A minibinder against prefoldin subunit 3

The target was subunit 3 of prefoldin, from Pancrustacea. Prefoldin is a chaperone that delivers unfolded actin and tubulin to a chaperonin.

The target sequence was: MEVVELPKLENDQKSYAGIPEAVFVDDVEKYMKDSGNEDSVERVLKNFDEQHSKYRFMEYSMISRKRRLRQQIPDLTKNLEMIKILRDQSEDQETQFLLSEQVFVKTTMPPTKTVCLWLGANVMLEYPLDEAEELLRQNKKSAEVNLRCLEHDQEFLRDQITTTEVNMARVHNYDVKKRQALKASGEDKS

The starting binder, of 66 residues, was: GREELMRYLDRLIEEYPEAKEFLELARKFLKEGDPVMVKFAMEAAGEKISEMREPIEVAIEILKSL

Computed backbone of the complex, before any changes:
Amino acid sequence: MEVVELPKLENDQKSYAGIPEAVFVDDVEKYMKDSGNEDSVERVLKNFDEQHSKYRFMEYSMISRKRRLRQQIPDLTKNLEMIKILRDQSEDQETQFLLSEQVFVKTTMPPTKTVCLWLGANVMLEYPLDEAEELLRQNKKSAEVNLRCLEHDQEFLRDQITTTEVNMARVHNYDVKKRQALKASGEDKS
Amino acid sequence: GREELMRYLDRLIEEYPEAKEFLELARKFLKEGDPVMVKFAMEAAGEKISEMREPIEVAIEILKSL
Repeated sequence: MEVVELPKLENDQKSYAGIPEAVFVDDVEKYMKDSGNEDSVERVLKNFDEQHSKYRFMEYSMISRKRRLRQQIPDLTKNLEMIKILRDQSEDQETQFLLSEQVFVKTTMPPTKTVCLWLGANVMLEYPLDEAEELLRQNKKSAEVNLRCLEHDQEFLRDQITTTEVNMARVHNYDVKKRQALKASGEDKS
Repeated sequence: GREELMRYLDRLIEEYPEAKEFLELARKFLKEGDPVMVKFAMEAAGEKISEMREPIEVAIEILKSL
């Protein structure tokens, strides 16, 4: 069992991806009447809705990336186990090699000191076993760190979404109270 | 610069129609000056590209230079 530590966050950052922090609105009336908002419920809700949509897209994007990382780590682990098996091989091994759909050739695989790694983009390179192992270990470590950072950021993002939704609900309630006060005072007759 | 990244995104949109939605979103956020959203949109685009992610990684490196 391997424990992967989170990297240190810098400059008072609260997320690895730079997710903006949502600020809870303590006093809705004061916030609405601040010079930048001009008591415009429409403007303020539009701004929160835009930020909320951005957070939801970040959430969507993180799901896809998380799925890929969770697939990579077992694959890398399996490949590292294969390297160990090949290193420990001392005698020829019988194997069946698939040539086409249902046609196999029985062959003998001698011990090997190298493997070929598929690097993508139609590139396959041959490595000594120790070098292949080191590359795969580094890739696995990187994926594990990235997954831990992503999991942290998912939790942080959920809190920001909740704060934004609460802010929007509170501004909506302010609007209802404002409209009710105008109706009661008779100012809404114009 | 920013104009370099805009031109690169336009090339990617034409080359990778399967990722067009997310690449256009990245372009929109780049015009708005929101580099965090540009990165998230580019990452989503990369999940749609079936060949390789190198073009997306290049775009992200250009974004970091801004």

The target's site ran along a helix, from Lys54 through Phe57, Met58, Tyr60, Ser61, Met62 and Ser64 to Arg65 and Arg68, so that positive charges flanked a largely hydrophobic middle. Loops contributed Ala17, Gly18, Ile19, Pro20 and Ala121. The binder faced it mainly with its second and third helices. Every structure and binding outcome here was computed, and none was measured. Each candidate was made by editing the running best, at first the starting binder, and was compared with it.

The first candidate changed aspartate 34 to serine and was predicted to gain affinity. Asp34, in a binder loop, had formed a salt bridge with the target's Lys54, which serine only grazed. Meanwhile the binder's Phe29 came to rest against the target's Phe57. That aromatic contact may have outweighed the lost charge pair, though the link was uncertain. Ser34 was carried forward.

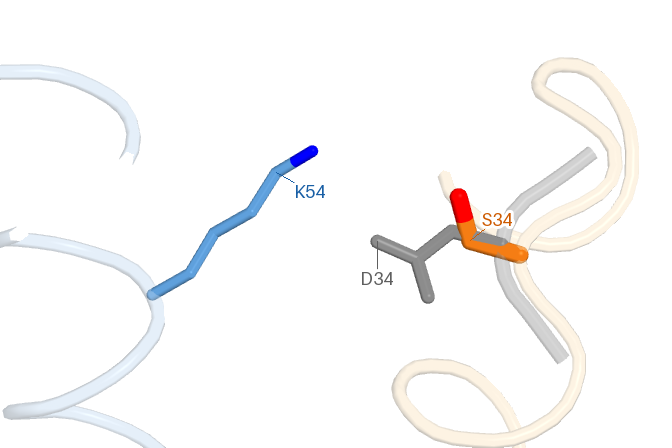
Aspartate 34 to serine beside the target's Lys54, with the old side chain gray, the new one orange and target residues blue, as in all the close-ups. Here and below, any dashes link polar atoms that lie close in one sampled model; the discussion ignores those that don't recur across predictions.

With phenylalanine 29 to valine, valine 36 to asparagine and glutamate 47 to arginine, the binder's predicted hold was far weaker. No reliable pose emerged. Phe29 had touched the target's Phe57, Val36 had lain against its Gly18, and Glu47 had paired with its Arg68. Putting a positive charge beside the target's arginines was a plausible cause, but the edits could not be separated.

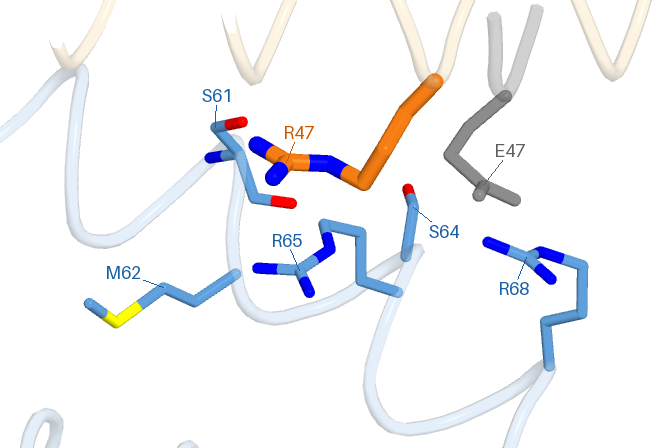
Glutamate 47 to arginine, laid onto the earlier pose, near the target's Ser61, Ser64, Arg65 and Arg68.

Glutamate 43 to glutamine, alanine 44 to methionine and alanine 59 to glycine together weakened the modelled interaction. In the third helix, Gln43 kept contact with the target's Arg65 without the salt bridge, and Met44 spread over its Phe57, Tyr60, Ser61 and Ser64. Position 59 stayed off the interface. However, the binder's Phe22, Phe29 and Phe40 lost touch with the target's Tyr60, Phe57 and Ile19, respectively, suggesting that the added bulk disturbed the fit.

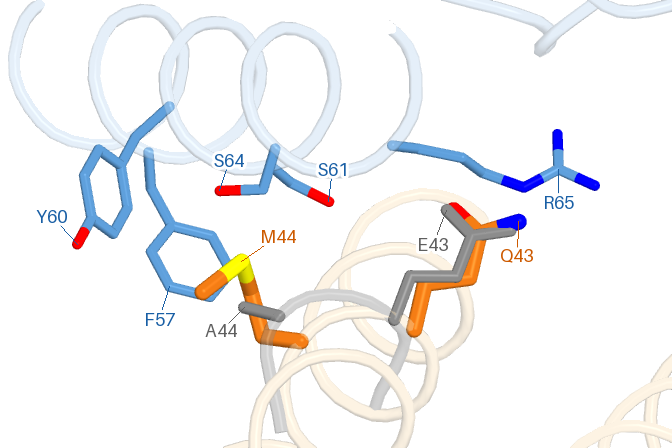
Alanine 44 to methionine and glutamate 43 to glutamine, with the target's Phe57, Tyr60, Ser61, Ser64 and Arg65.

Swapping lysine 39 to methionine and glutamate 43 to glutamine left a binder expected to be stronger. Lys39 had made no lasting contact, whereas methionine reached from the third helix to the target's Ala17, a suitable partner for a nonpolar side chain. Gln43 traded the salt bridge with the target's Arg65 for a hydrogen bond, and the binder's Phe29 slipped off Phe57. Neither edit could claim the gain alone, and both joined Ser34 in the running best.

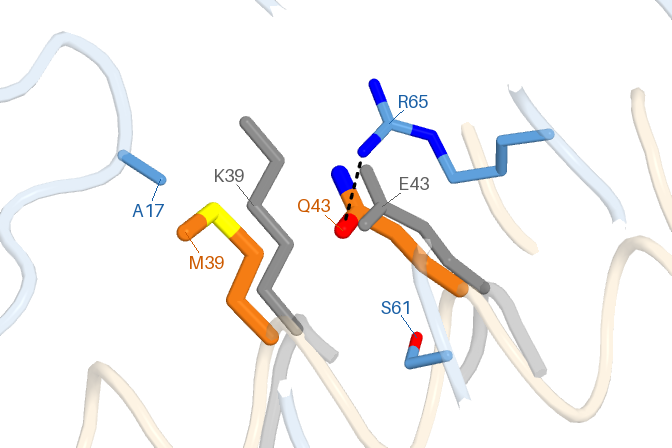
Glutamate 43 to glutamine and lysine 39 to methionine, with the target's Ala17, Ser61 and Arg65.

For phenylalanine 22 to tyrosine, phenylalanine 29 to tyrosine and glutamate 32 to glutamine, all in the second helix, the computed verdict was much weaker binding. Tyr22 stayed on the target's Phe57 but met its Tyr60 through a hydrogen bond instead of packing. Tyr29 and Gln32 gave up faint contacts with the target's Phe57 and Lys54, respectively. A hydroxyl may have been unwelcome in the aromatic cluster, though that edit was not isolated.

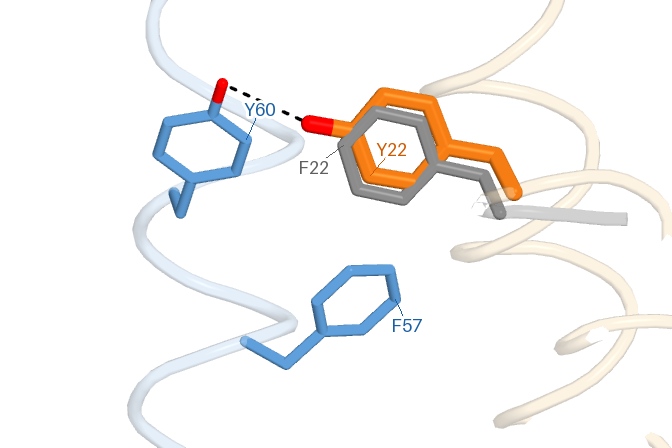
Phenylalanine 22 to tyrosine, with the target's Phe57 and Tyr60.

The model indicated that alanine 59 to glycine with serine 65 to alanine greatly weakened the interface. Both lay in the binder's fourth helix, without steady target contact before or after, and the binder's Glu32 even gained a salt bridge to the target's Lys54. The contacts did not explain the loss. Glycine tends to destabilize helices, so the binder's own fold may have suffered.

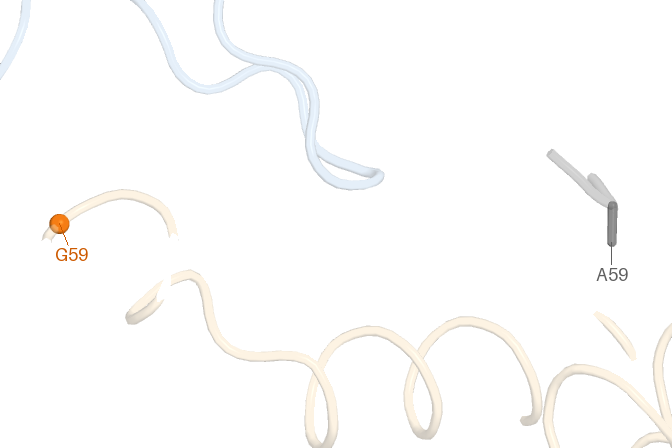
Alanine 59 to glycine, with the old binder laid onto the new pose and no target residue near enough to draw.

The phenylalanine 29 to tyrosine variant kept about the same predicted affinity. Phe29 had only brushed the target's Lys54 and Phe57, and tyrosine still brushed Lys54, so this peripheral position apparently had room for a hydroxyl. The earlier loss with Tyr29 therefore pointed toward Tyr22, Gln32 or the combination. The running best stayed as it was.

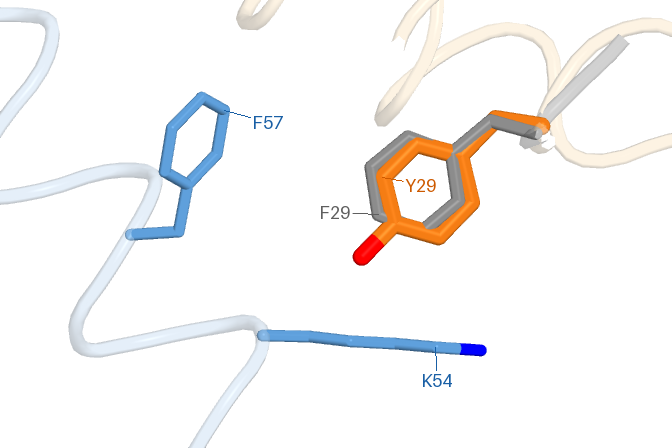
Phenylalanine 29 to tyrosine, with the target's Lys54 and Phe57.

With alanine 44 to methionine alone, the binder's modelled hold was weaker. Alanine had sat against the target's Ser61, and methionine again extended to Phe57, Tyr60 and Ser64. Once more the binder's Phe22 lost the target's Tyr60. The larger side chain seemed to intrude on packing that already worked, so touching more of the target brought no benefit.

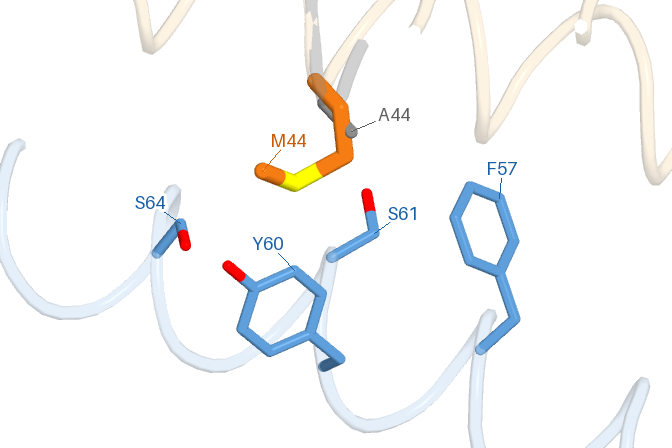
Alanine 44 to methionine, with the target's Phe57, Tyr60, Ser61 and Ser64.

Phenylalanine 40 to glutamine and glutamate 47 to glutamine sharply weakened the predicted interaction. The binder could no longer be placed with confidence. Phe40 had bridged the target's loop, at Ala17 and Ile19, and its helix, at Phe57, Met58, Ser61 and Met62. Glu47 had supplied the countercharge for the target's Arg68. A neutral, polar amide was probably a poor substitute in either role, though each edit's share was unknown.

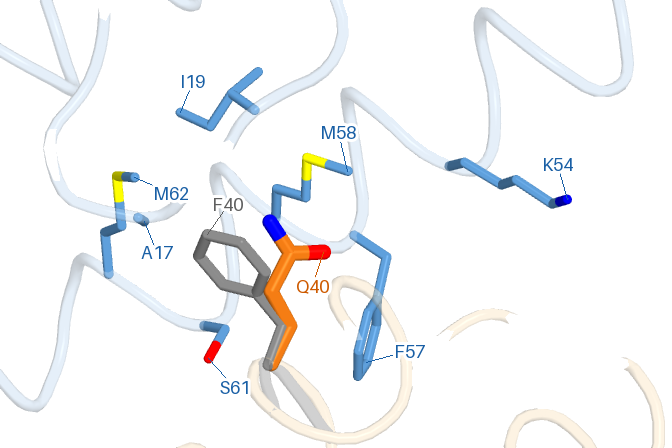
Phenylalanine 40 to glutamine, laid onto the earlier pose, with the target's Ala17, Ile19, Phe57, Met58, Ser61 and Met62.

Swapping serine 34 to aspartate, methionine 52 to leucine and isoleucine 62 to methionine gave a binder predicted to be stronger. Asp34 restored the salt bridge to the target's Lys54, and the binder's Phe29 settled against that same lysine. Positions 52 and 62, in the fourth helix, had no steady target contact before or after, but might have altered the binder's internal packing. Since removing Asp34 had earlier helped, either its value depended on context or the other edits supplied the gain. All three were carried forward.

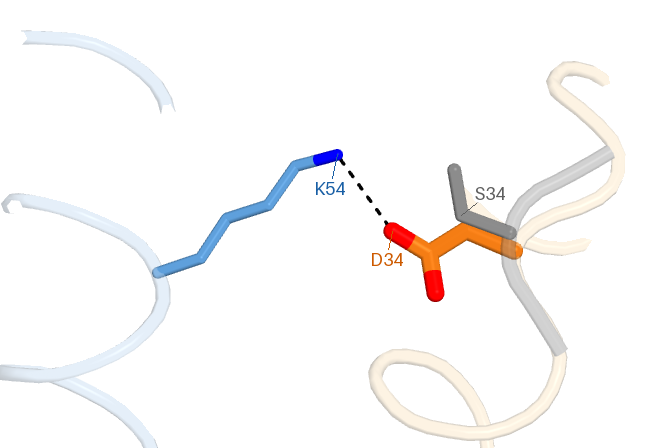
Serine 34 to aspartate, with the target's Lys54.

For glutamate 47 to alanine, the computed verdict was weaker binding. Glutamate had lain along the target's Ser64, Arg65 and Arg68, forming a salt bridge with the last, while alanine scarcely reached Ser64. This single edit showed that Glu47 mattered, probably for both its length and its charge.

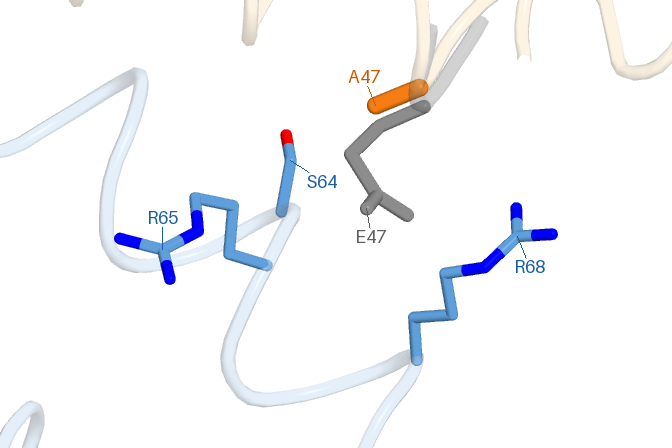
Glutamate 47 to alanine, with the target's Ser64, Arg65 and Arg68.

According to the model, aspartate 34 to leucine with glutamate 47 to serine severely weakened the interface. No dependable pose remained. The edits removed the acidic partners of the target's Lys54 and Arg68, at opposite ends of the site. Losing both at once may have left too little to orient the binder.

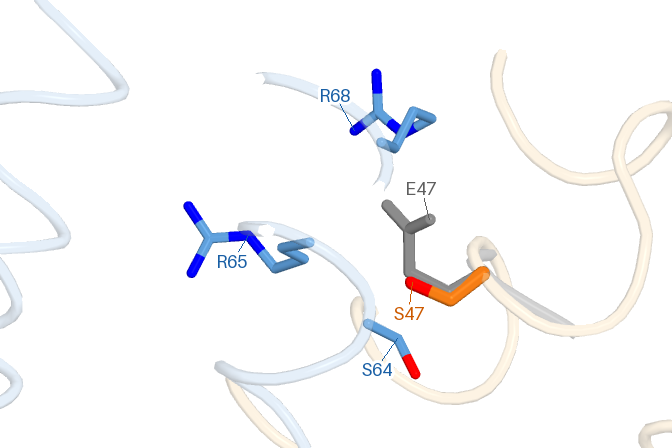
Glutamate 47 to serine, laid onto the earlier pose, with the target's Ser64, Arg65 and Arg68.

The variant with phenylalanine 29 to methionine, methionine 39 to isoleucine and phenylalanine 40 to glutamate lost much of its predicted affinity. Met29 only skimmed the target's Lys54, and Ile39 fell short of its Ala17. Glu40 gained a hydrogen bond to the target's Ser61 and a salt bridge to Arg65, but abandoned Ala17, Ile19 and Met62. These polar bonds, and a new contact between the binder's Val36 and the target's Met58, apparently could not repay the lost hydrophobic packing.

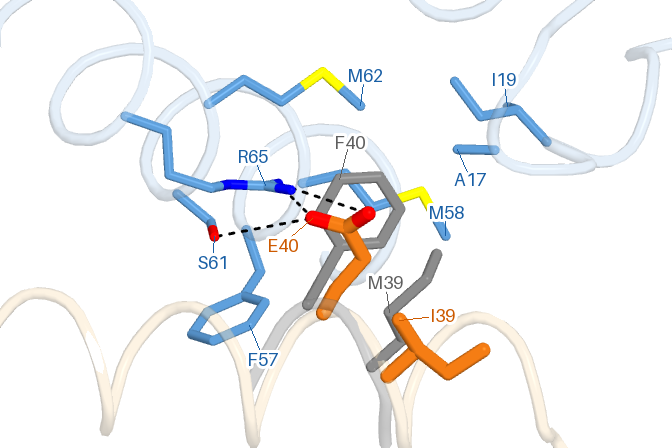
Phenylalanine 40 to glutamate and methionine 39 to isoleucine, with the target's Ala17, Ile19, Phe57, Met58, Ser61, Met62 and Arg65.

With phenylalanine 22 to asparagine and glutamine 43 to glutamate, the binder's expected hold was far weaker. Asn22 hydrogen-bonded to the target's Tyr60 but no longer packed against it or Phe57. Glu43 recovered the salt bridge to the target's Arg65, while the binder's Phe29 and Arg53 drew away from Lys54 and Arg68. Because earlier designs had bound in the model with Glu43, the missing ring was the likelier cause.

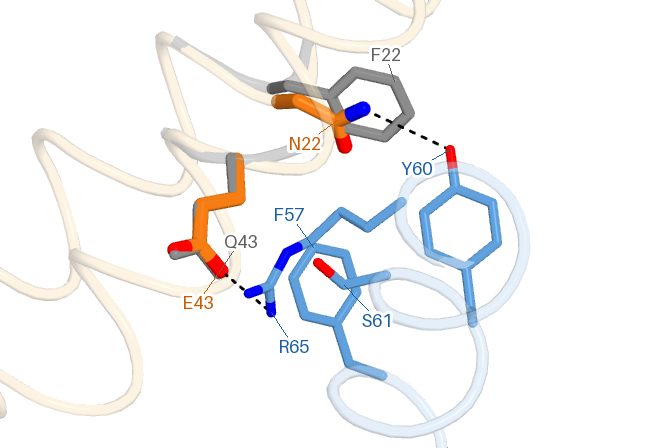
Glutamine 43 to glutamate and phenylalanine 22 to asparagine, with the target's Phe57, Tyr60, Ser61 and Arg65.

Glutamate 47 to tyrosine and arginine 53 to phenylalanine greatly weakened the computed interaction. Phe53, in the fourth helix, kept contact with the target's Arg68 and removed a positive charge from its vicinity. Tyr47, however, touched only the target's Ser64 and made no salt bridge. The binder's Met39 also left the target's Ala17, while its Glu54 reached Ala121. Any relief from repulsion seemed too small to offset these losses.

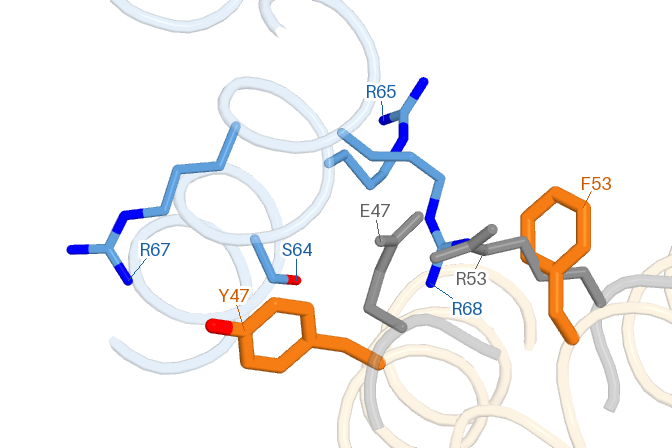
Glutamate 47 to tyrosine and arginine 53 to phenylalanine, with the target's Ser64, Arg65, Arg67 and Arg68.

Swapping methionine 37 to isoleucine left a binder predicted to be far weaker. Isoleucine, in the third helix, touched the same target residues, Lys54, Phe57 and Met58, but the binder's Phe40 lost its contact with Phe57. So small a change in contacts hardly explained the size of the loss. A rigid, branched side chain may have fitted badly where flexible methionine could adapt.

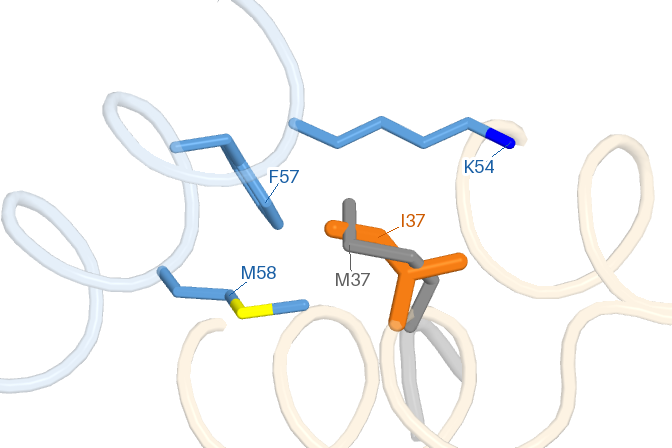
Methionine 37 to isoleucine, with the target's Lys54, Phe57 and Met58.

For phenylalanine 22 to glutamine and glutamine 43 to glutamate, the computed verdict was much weaker binding. No trustworthy pose was found. As with asparagine, an amide replaced the ring that had rested on the target's Phe57 and Tyr60. This again implicated position 22, although the accompanying edit opposite the target's Arg65 prevented a clean test.

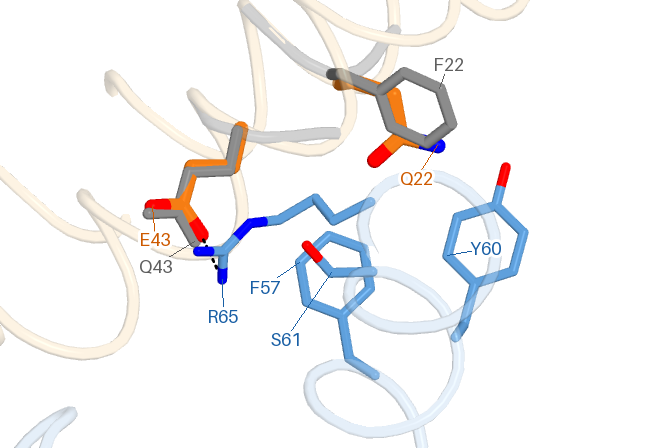
Glutamine 43 to glutamate and phenylalanine 22 to glutamine, with the target's Phe57, Tyr60, Ser61 and Arg65.

The best design overall came from the tenth candidate. It differed from the start by lysine 39 to methionine, glutamate 43 to glutamine, methionine 52 to leucine and isoleucine 62 to methionine, position 34 having returned to aspartate. It was predicted to bind far better than the start, with a confidently modelled interface.

Its sequence was: GREELMRYLDRLIEEYPEAKEFLELARKFLKEGDPVMVMFAMQAAGEKISELREPIEVAIEMLKSL

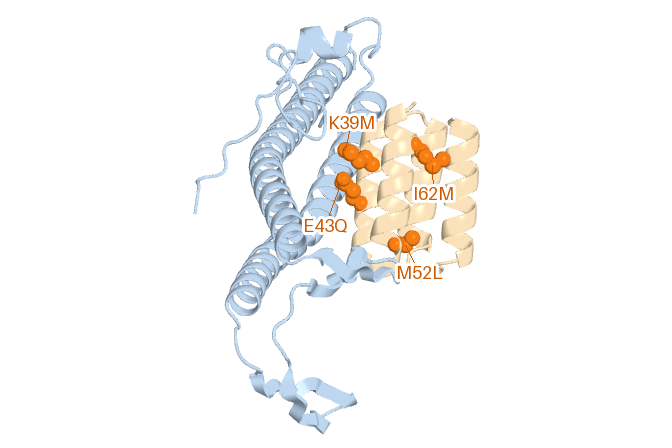
The whole final complex, with the target pale blue, the binder pale orange and the side chains that differ from the start as orange spheres.

The predictions favored a hydrophobic center with acidic residues at its ends. On the binder, that meant Phe40 spanning the target's loop and helix, Phe22 against Phe57 and Tyr60, and unbranched Met37 against Lys54, Phe57 and Met58. Small Ala44 appeared to leave room for this packing. Glu47 was the preferred partner for the target's Arg68, whereas the benefit of Asp34 opposite Lys54 was less certain. Met39 near the target's Ala17 and Gln43 near its Arg65 were favored as a pair, and position 29 accepted either phenylalanine or tyrosine. The predictions argued against bulk at binder position 44, branching at 37 and loss of the acid at 47. On the evidence of combined edits, they also discouraged polar side chains at 22 and 40, even ones that made new hydrogen bonds, and glycine at 59 in the supporting helix.